The target was a DUF1934 domain-containing protein from Bacillus, possibly a single domain of it.

Target sequence: MGQAVKVPVDIKFSSDIKDQEEQTQISFNTNGLYYIKEGQYYLMFNEQLEGQGPIKTTIKWSDQDAWIKRSGSVNMRIPFELHKKTKGIHETPEIKIEMTAHTEDLQHKWDEHNRSGMFGLTYTLRMQGQLVGLYKLDVQFKEEL

Starting minibinder sequence: MRRRRRREELLERIKEIFASFVRFFRRFLGGPPRSATIEEKDGKVTIKLKRPNGSIMSFVFELRKQ

The two are predicted to dock like this:
């Protein structure tokens, strides 16, 4: 039984957010780890949000499903299944926030020759029946040696 | 415990909920809402916010028991 080999990667994270006619983009560069375990793909990195402690973000995927988890100063998990509605949860000591994601597109690639990859996700997010927005997530990563 | 102290403790819980929810929602909006308010009644918390594009959203949560 072998341990998963974790690849140190440079990460470019971007998310386009569309609500009606407005579109906003969030993007940042960071460092993290990419690895494969039992046929599942993992990308792990830290995020710094203004006025908060560090947040660990994990993206796990397979062919047609994924989840995004954030833990630390926030605790959140959203699963994604291509062409399906899934329930995500964000919890605080005081309230539990439920979300519904409907996934329209899920793409991923690892190029062993270039030691680089991508994870792409397109979904709509709803909370208590209200459309929050349309999200296009694009995560590019490459070995940082 | 006096009624004023109990009321003050409830207000602090509501403030923490408000701040936490705005931070959470800001993450998904890509920025702060144009305005936001919070109201508590009978163990339910209602958060109303106005998005930068002017649309209004309203969310209702049950307070967790201590």
């Amino acid at each position: 039984m072998g341990q998963a080999v974790k690849v140190p990667v440079d990460i470019k994270f971007s998310s386009d957010i569309k609500d009606q006619e407005e579109q906003t983009q969030i993007s940042f560069n960071t460092n993290g780890l990419y690895y494969i375990k039992e046929g599942q793909y993992y990308l792990m990195f830290n995020e710094q949000l203004e006025g908060q402690g560090p947040i660990k973000t994990t993206i796990k995927w397979s062919d047609q499903d994924a989840w995004i988890k954030r833990s630390g100063s926030v605790n959140m998990r959203i699963p994604f299944e291509l062409h399906k509605k899934t329930k995500g949860i964000h919890e605080t000591p005081e309230i539990k926030i439920e979300m519904t994601a409907h996934t329209e597109d899920l793409q991923h690639k690892w190029d062993e020759h270039n030691r680089s990859g991508m994870f792409g996700l397109t979904y709509t997010l709803r909370m208590q029946g209200q459309l929050v927005g349309l999200y296009k997530l694009d995560v590019q990563f490459k070995e940082e040696l | 415990m006096r009624r004023r102290r109990r009321r003050e403790e409830l207000l602090e819980r509501i403030k923490e909920i408000f701040a936490s929810f705005v931070r959470f929602f800001r993450r998904f909006l890509g920025g702060p809402p144009r305005s936001a308010t919070i109201e508590e009644k009978d163990g339910k918390v209602t958060i109303k916010l106005k998005r930068p594009n002017g649309s209004i959203m309203s969310f209702v949560f049950e307070l967790r028991k201590q």

All structures and binding outcomes described here are computational predictions, and none was measured.

## Step 1: Glu62Asp/Gln66Arg

The binder replacements Glu62Asp/Gln66Arg were predicted to leave binding about the same, so the starting design remained the parent sequence. Strand position 62 had no steady contact with either side chain, and the terminal Arg66 only grazed target Pro93. Salt bridges from binder Arg27 and Arg64 disappeared at no apparent net cost.

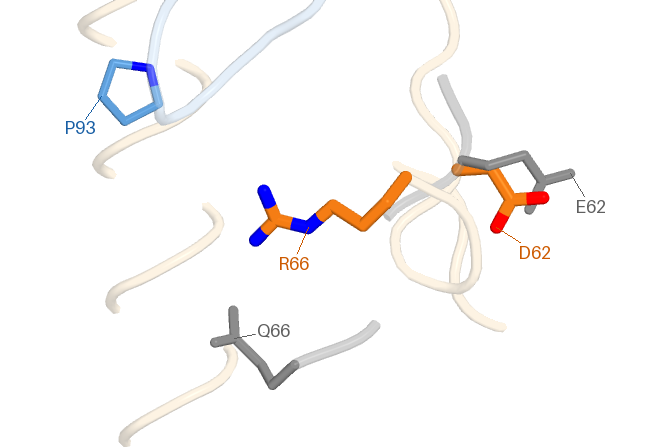
Gln66Arg and Glu62Asp near target Pro93, with the old binder overlaid on the new pose (old side chains gray, new ones orange, target residues blue). Each close-up shows one of several predicted models, with close polar atoms joined by dashes; the text goes by what most predictions agree on, which may be fewer bonds.

## Step 2: Ile17Tyr/Arg27Gln

Ile17Tyr/Arg27Gln, both in the binder's helix, was expected to hurt binding and was discarded. Tyr17 lay against target Glu94 and Ile95, as isoleucine had. Neutral Gln27 traded a salt bridge with target Glu47, and an unfavorable proximity to Arg70, for contact with Leu49. Either the lost charge pair or the bulkier ring could have been responsible.

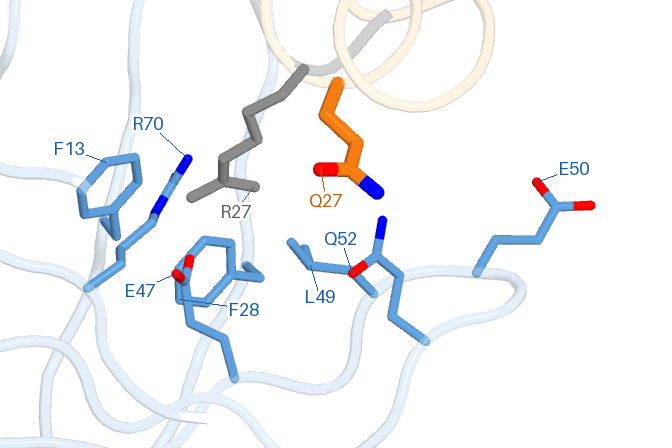
Arg27Gln among target residues including Glu47, Leu49 and Arg70.

## Step 3: Ile17Ala/Arg64Leu

Ile17Ala/Arg64Leu was computed to be favorable and became the parent sequence. In the binder's tail, Arg64 had bonded to target Glu91 and the Thr92 backbone. Leu64 instead rested on target Glu94 and Ile95 and made a backbone hydrogen bond with Glu94, while Ala17 kept only its Glu94 contact. The smaller alanine may have made room for leucine to cover Ile95, though neither replacement was tried alone.

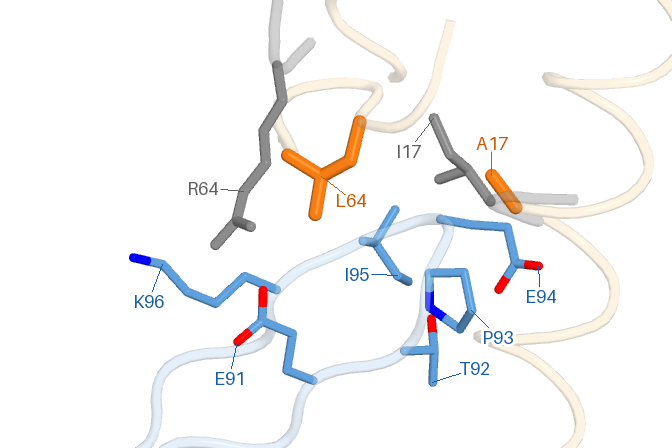
Arg64Leu and Ile17Ala beside the target segment from Glu91 to Lys96.

## Step 4: Arg51Glu/Lys65Glu

Arg51Glu/Lys65Glu was predicted to impair binding severely and was dropped. From the binder's second strand, Arg51 had formed a salt bridge with target Asp19 and a hydrogen bond to the Val132 backbone. Glu51 lost both and put negative charge beside Asp19, and the binder shifted. Lys65 had only brushed target Pro93, making the reversal at 51 the likelier cause.

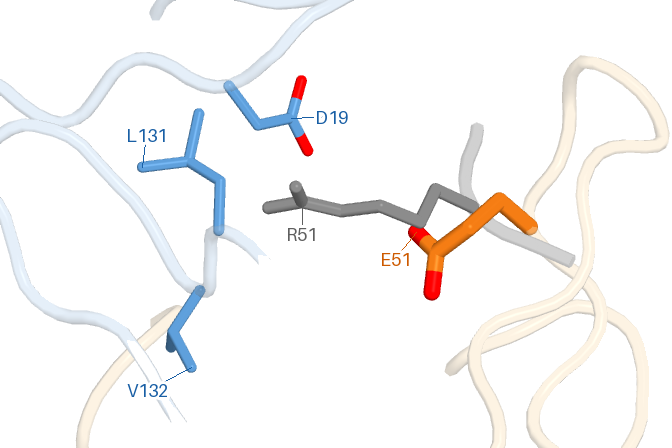
Arg51Glu with target Asp19, Leu131 and Val132.

## Step 5: Glu16Arg/Arg23Lys/Phe28Gly

Binding was expected to suffer with Glu16Arg/Arg23Lys/Phe28Gly, which was not kept. Arg16 turned a like-charge pairing with target Glu94 into a salt bridge, while Lys23 loosened the contact with target Gln52. Binder Phe28 had nestled against target Arg70, Met76 and His90, and glycine held none of these contacts. Losing that ring probably outweighed the better charge match.

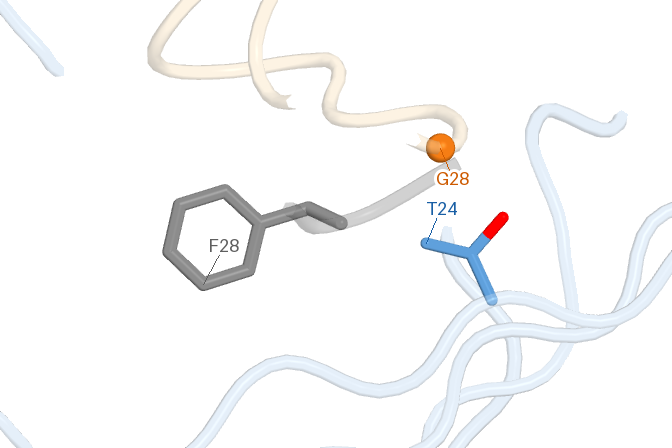
Phe28Gly near target Thr24, with the old binder overlaid on the new pose.

## Step 6: Phe24Asp/Met57Phe

Phe24Asp/Met57Phe was computed to be strongly unfavorable and was rejected. The helix's Phe24 had sat against target His90, Ile97, Met99 and Met127. Asp24 left this largely nonpolar patch for a salt bridge with target Arg70, probably a poor exchange. On the third strand, Phe57 kept methionine's contact with target Val132 and swapped Gln130 for Leu131.

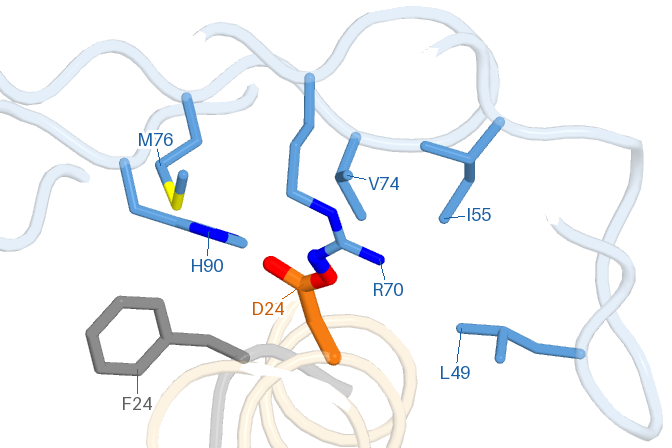
Phe24Asp near target Arg70, Met76 and His90, with the old binder overlaid on the new pose.

## Step 7: Phe28Gly/Asn53Ser/Ser58Val

Phe28Gly/Asn53Ser/Ser58Val was predicted to impair binding, so the parent sequence stayed. Glycine again gave up the contacts of binder Phe28. In a loop, Ser53 hydrogen-bonded to target Glu21 in place of asparagine's contacts with Asp19 and Glu22. Val58 preserved the backbone bond to target Gln130. The overlap with step 5 cast suspicion on the missing ring.

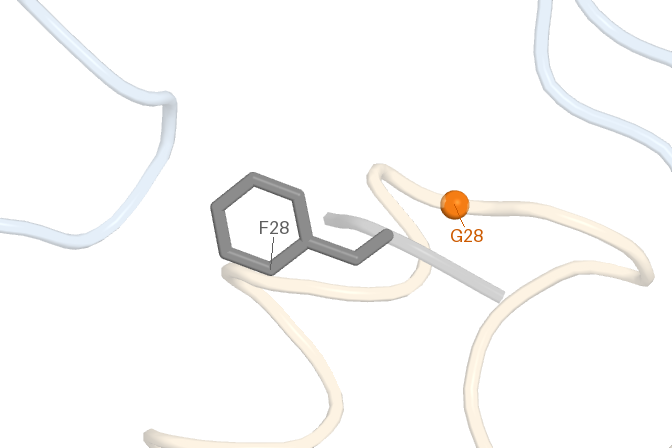
Phe28Gly with the old binder overlaid on the new pose and no target residue close enough to draw.

## Step 8: Arg27Lys/Glu62Val

No appreciable change in binding was predicted for Arg27Lys/Glu62Val, and it was not adopted. Lys27 reproduced arginine's salt bridge with target Glu47 and its contact with Leu49, suggesting that either long cation could serve. Val62, like glutamate, only skimmed target Glu94 and Ile95.

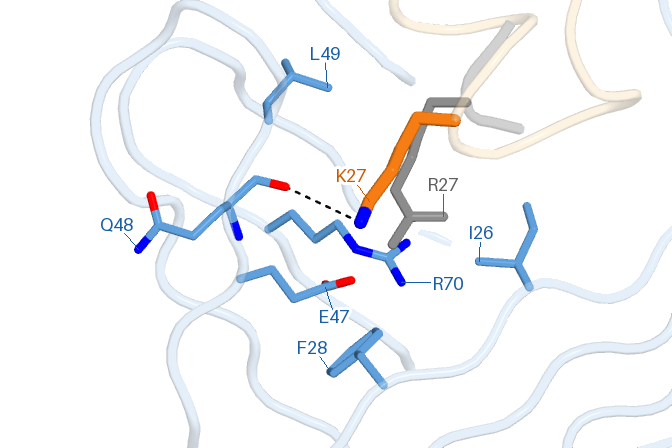
Arg27Lys with target Glu47, Leu49 and Arg70.

## Step 9: Ser20Met/Asn53Phe/Phe59Tyr

Ser20Met/Asn53Phe/Phe59Tyr was expected to hurt binding badly and was discarded. Ser20 had touched target Thr92 and hydrogen-bonded to Glu94, whereas Met20 met Gln52 and Ser73 in a shifted pose. Phe53 could not replace asparagine's hydrogen bonds to target Asp19. Tyr59 stayed on target Met127 and Gln128, though with an added polar hydroxyl. The blame could not be assigned to one replacement.

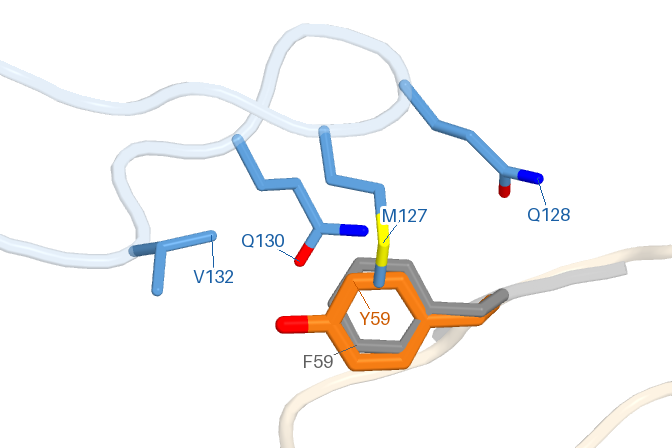
Phe59Tyr with target Met127, Gln128, Gln130 and Val132.

## Step 10: Phe21Trp/Gly30Lys

A large loss of binding was computed for Phe21Trp/Gly30Lys, which was set aside. The helix's Phe21 had lain on target Ile95 and Ile97. Trp21 reached His90, Ile97, Met99, Met127 and Val132, but the binder moved, and Lys30 lost glycine's backbone bond to target Thr24. The larger ring may have displaced the helix, or the loop may have needed glycine's flexibility.

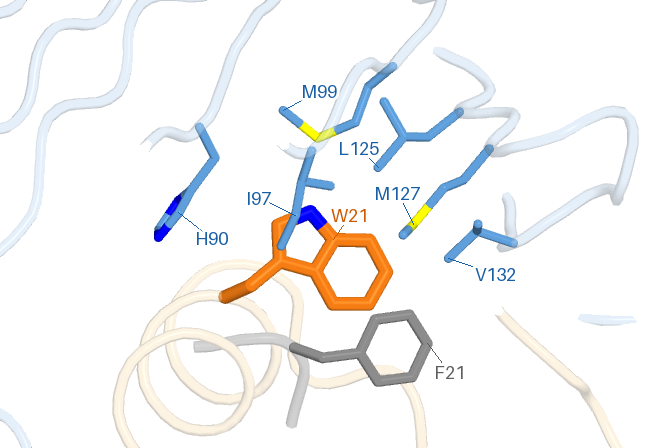
Phe21Trp near target His90, Ile97, Met99 and Met127, with the old binder overlaid on the new pose.

## Step 11: Phe21Glu/Glu62Phe

Phe21Glu/Glu62Phe was predicted to impair binding greatly and was rejected. The variant could not be placed reliably on the target, so its contacts were unknown. Since binder position 62 had been peripheral, the likelier problem was a carboxylate where phenylalanine had covered the target's nonpolar Ile95 and Ile97.

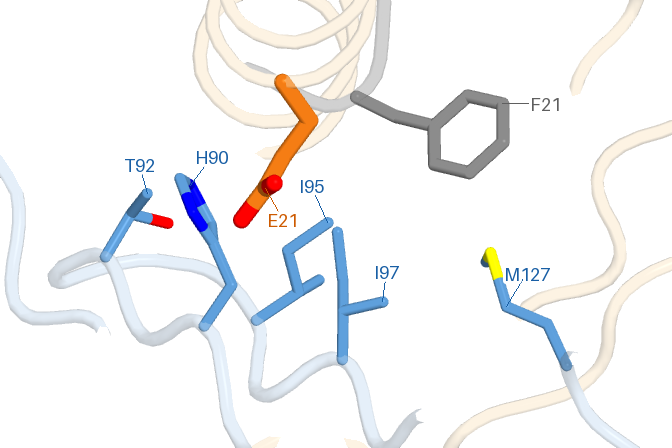
Phe21Glu near target Ile95, Ile97 and Met127, with the variant overlaid on the earlier design's pose.

## Step 12: Arg27Ala/Leu29Tyr/Phe59Val

Arg27Ala/Leu29Tyr/Phe59Val was computed to be unfavorable and was not kept. Ala27 lost the salt bridge to target Glu47. Leu29 had fitted against target Met127 and Val132, whereas Tyr29 turned to hydrogen-bond with Asp19. Val59 still met target Met127 and Gln128, with a smaller side chain. Reduced nonpolar coverage and the missing charge could both have contributed.

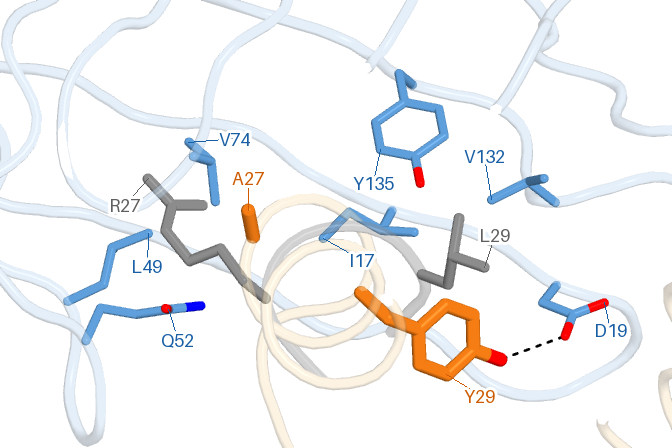
Arg27Ala and Leu29Tyr with target residues including Asp19, Leu49 and Val132.

## Step 13: Ser20Lys/Ser55Asn/Ser58Glu

Ser20Lys/Ser55Asn/Ser58Glu was expected to make little difference, and the parent sequence was retained. The pose shifted, and Lys20 lost serine's contacts with target Thr92 and Glu94. Asn55 gained hydrogen bonds to target Asp19 and Gln20, perhaps compensating. Glu58 kept the bond to target Gln130, which used the binder's backbone.

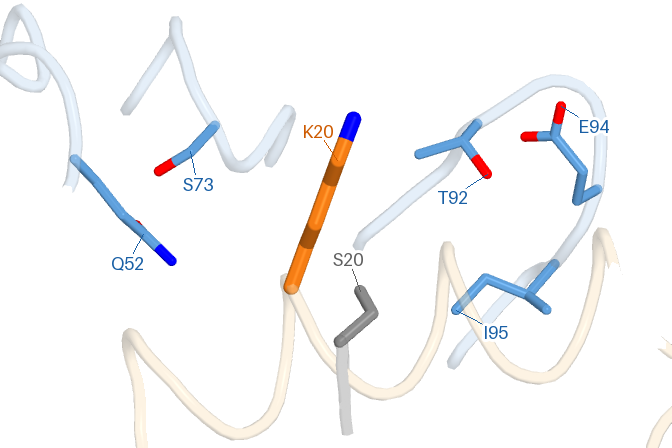
Ser20Lys with target Gln52, Ser73, Thr92 and Glu94.

## Step 14: Phe21Asn/Ile56Phe/Lys65Arg

Binding was predicted to fall sharply with Phe21Asn/Ile56Phe/Lys65Arg, and it was dropped. Asn21 still touched target Ile95 but no longer Ile97, while binder positions 56 and 65 were marginal before and after. Together with steps 10 and 11, this suggested that position 21 needed both the nonpolar character and the size of phenylalanine.

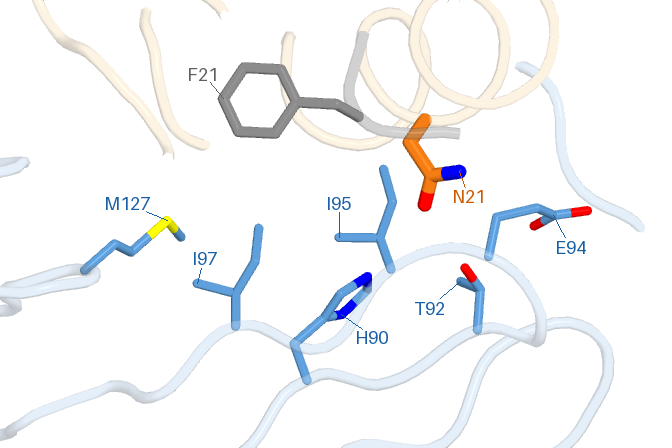
Phe21Asn with target Ile95, Ile97 and Met127.

## Step 15: Arg23Tyr/Pro32Arg

Arg23Tyr/Pro32Arg was expected to help binding and became the parent sequence. Arg23 had leaned on target Gln52. Tyr23 laid its ring on target Leu49 and hydrogen-bonded to the Glu50 backbone, and binder Phe28 gained contacts with Leu49 and Ile55. Arg32 only brushed target Glu22 and Thr24, where proline had made no steady contact. Tyrosine's mix of nonpolar surface and polar tip was the more plausible source of the gain.

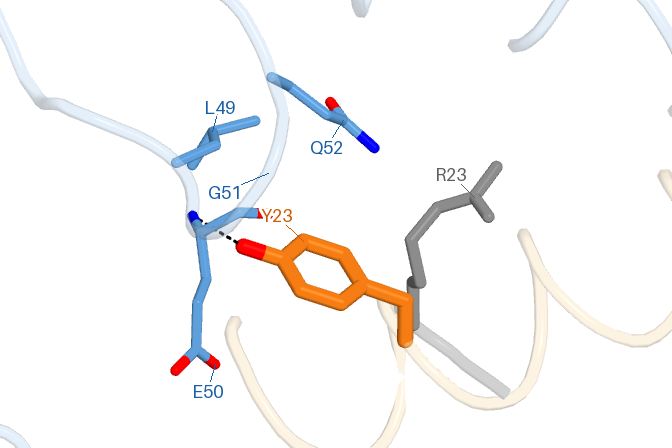
Arg23Tyr beside the target loop from Leu49 to Gln52.

## Step 16: Ser20Asn/Gly31Val/Val60Ala

Ser20Asn/Gly31Val/Val60Ala was predicted to improve binding and was carried forward. Asn20 kept serine's contact with target Thr92 and its hydrogen bond to Glu94, though not the one to Thr92. Val31 newly grazed target Glu22 and Val132, and Ala60 retained the backbone bond to Gln128. These small changes did not clearly explain the gain. Elsewhere, however, binder Phe25 reached target Met127, binder Leu29 reached target Leu125, and binder Arg51 added a salt bridge with target Glu22.

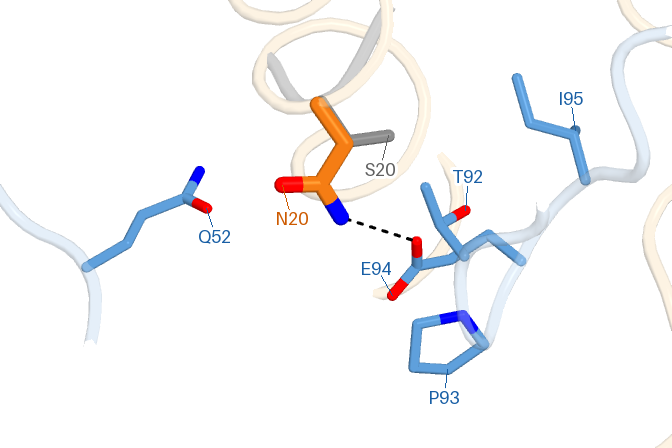
Ser20Asn with target Thr92, Pro93 and Glu94.

## Step 17: Glu16Arg/Asn53Ser

Glu16Arg/Asn53Ser was computed to be roughly neutral and was not adopted. Arg16 again formed a salt bridge with target Glu94, while Ser53 lost asparagine's hydrogen bonds to Asp19 and Glu22. The effects may have cancelled, or both may have been small. Although the parent sequence had changed, this pointed further to Phe28Gly as the problem in steps 5 and 7.

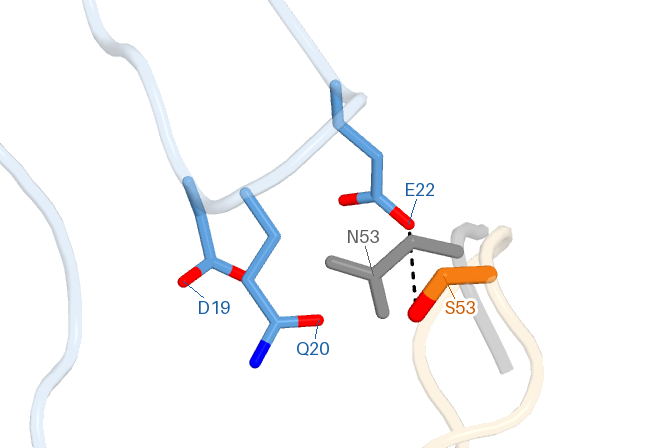
Asn53Ser with target Asp19, Gln20 and Glu22.

## What the predictions favored

The best design came from step 16 and carried Ile17Ala/Ser20Asn/Arg23Tyr/Gly31Val/Pro32Arg/Val60Ala/Arg64Leu. It was predicted to bind far better than the starting design, with a confidently modelled interface.

Final sequence: MRRRRRREELLERIKEAFANFVYFFRRFLGVRPRSATIEEKDGKVTIKLKRPNGSIMSFAFELLKQ

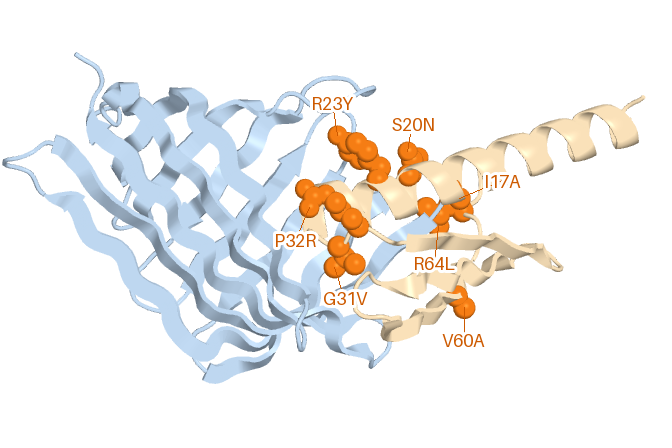
The final complex, with the target pale blue, the binder pale orange and side chains that differ from the start as orange spheres.

The predictions favored phenylalanines at binder positions 21, 24 and 28, covering a largely nonpolar target surface that included Leu49, Met76, His90, Ile95, Ile97, Met99 and Met127. Binder Leu29 and Phe59 extended this coverage. Around it, they favored binder Tyr23 on target Leu49, and binder Ala17 with Leu64 beside target Glu94 and Ile95.

Among polar contacts, they favored arginine at binder position 51 facing target Asp19 and Glu22, a long cation at 27 facing target Glu47, and a small hydrogen-bonding side chain at 20 near target Glu94. Binder positions 58 and 60 held target Gln130 and Gln128 through the backbone and accepted different side chains.

The changes to avoid, inferred from combined replacements, were shrinking or charging the three central phenylalanines, enlarging binder Phe21, removing binder Gly30, and placing an acid opposite target Asp19.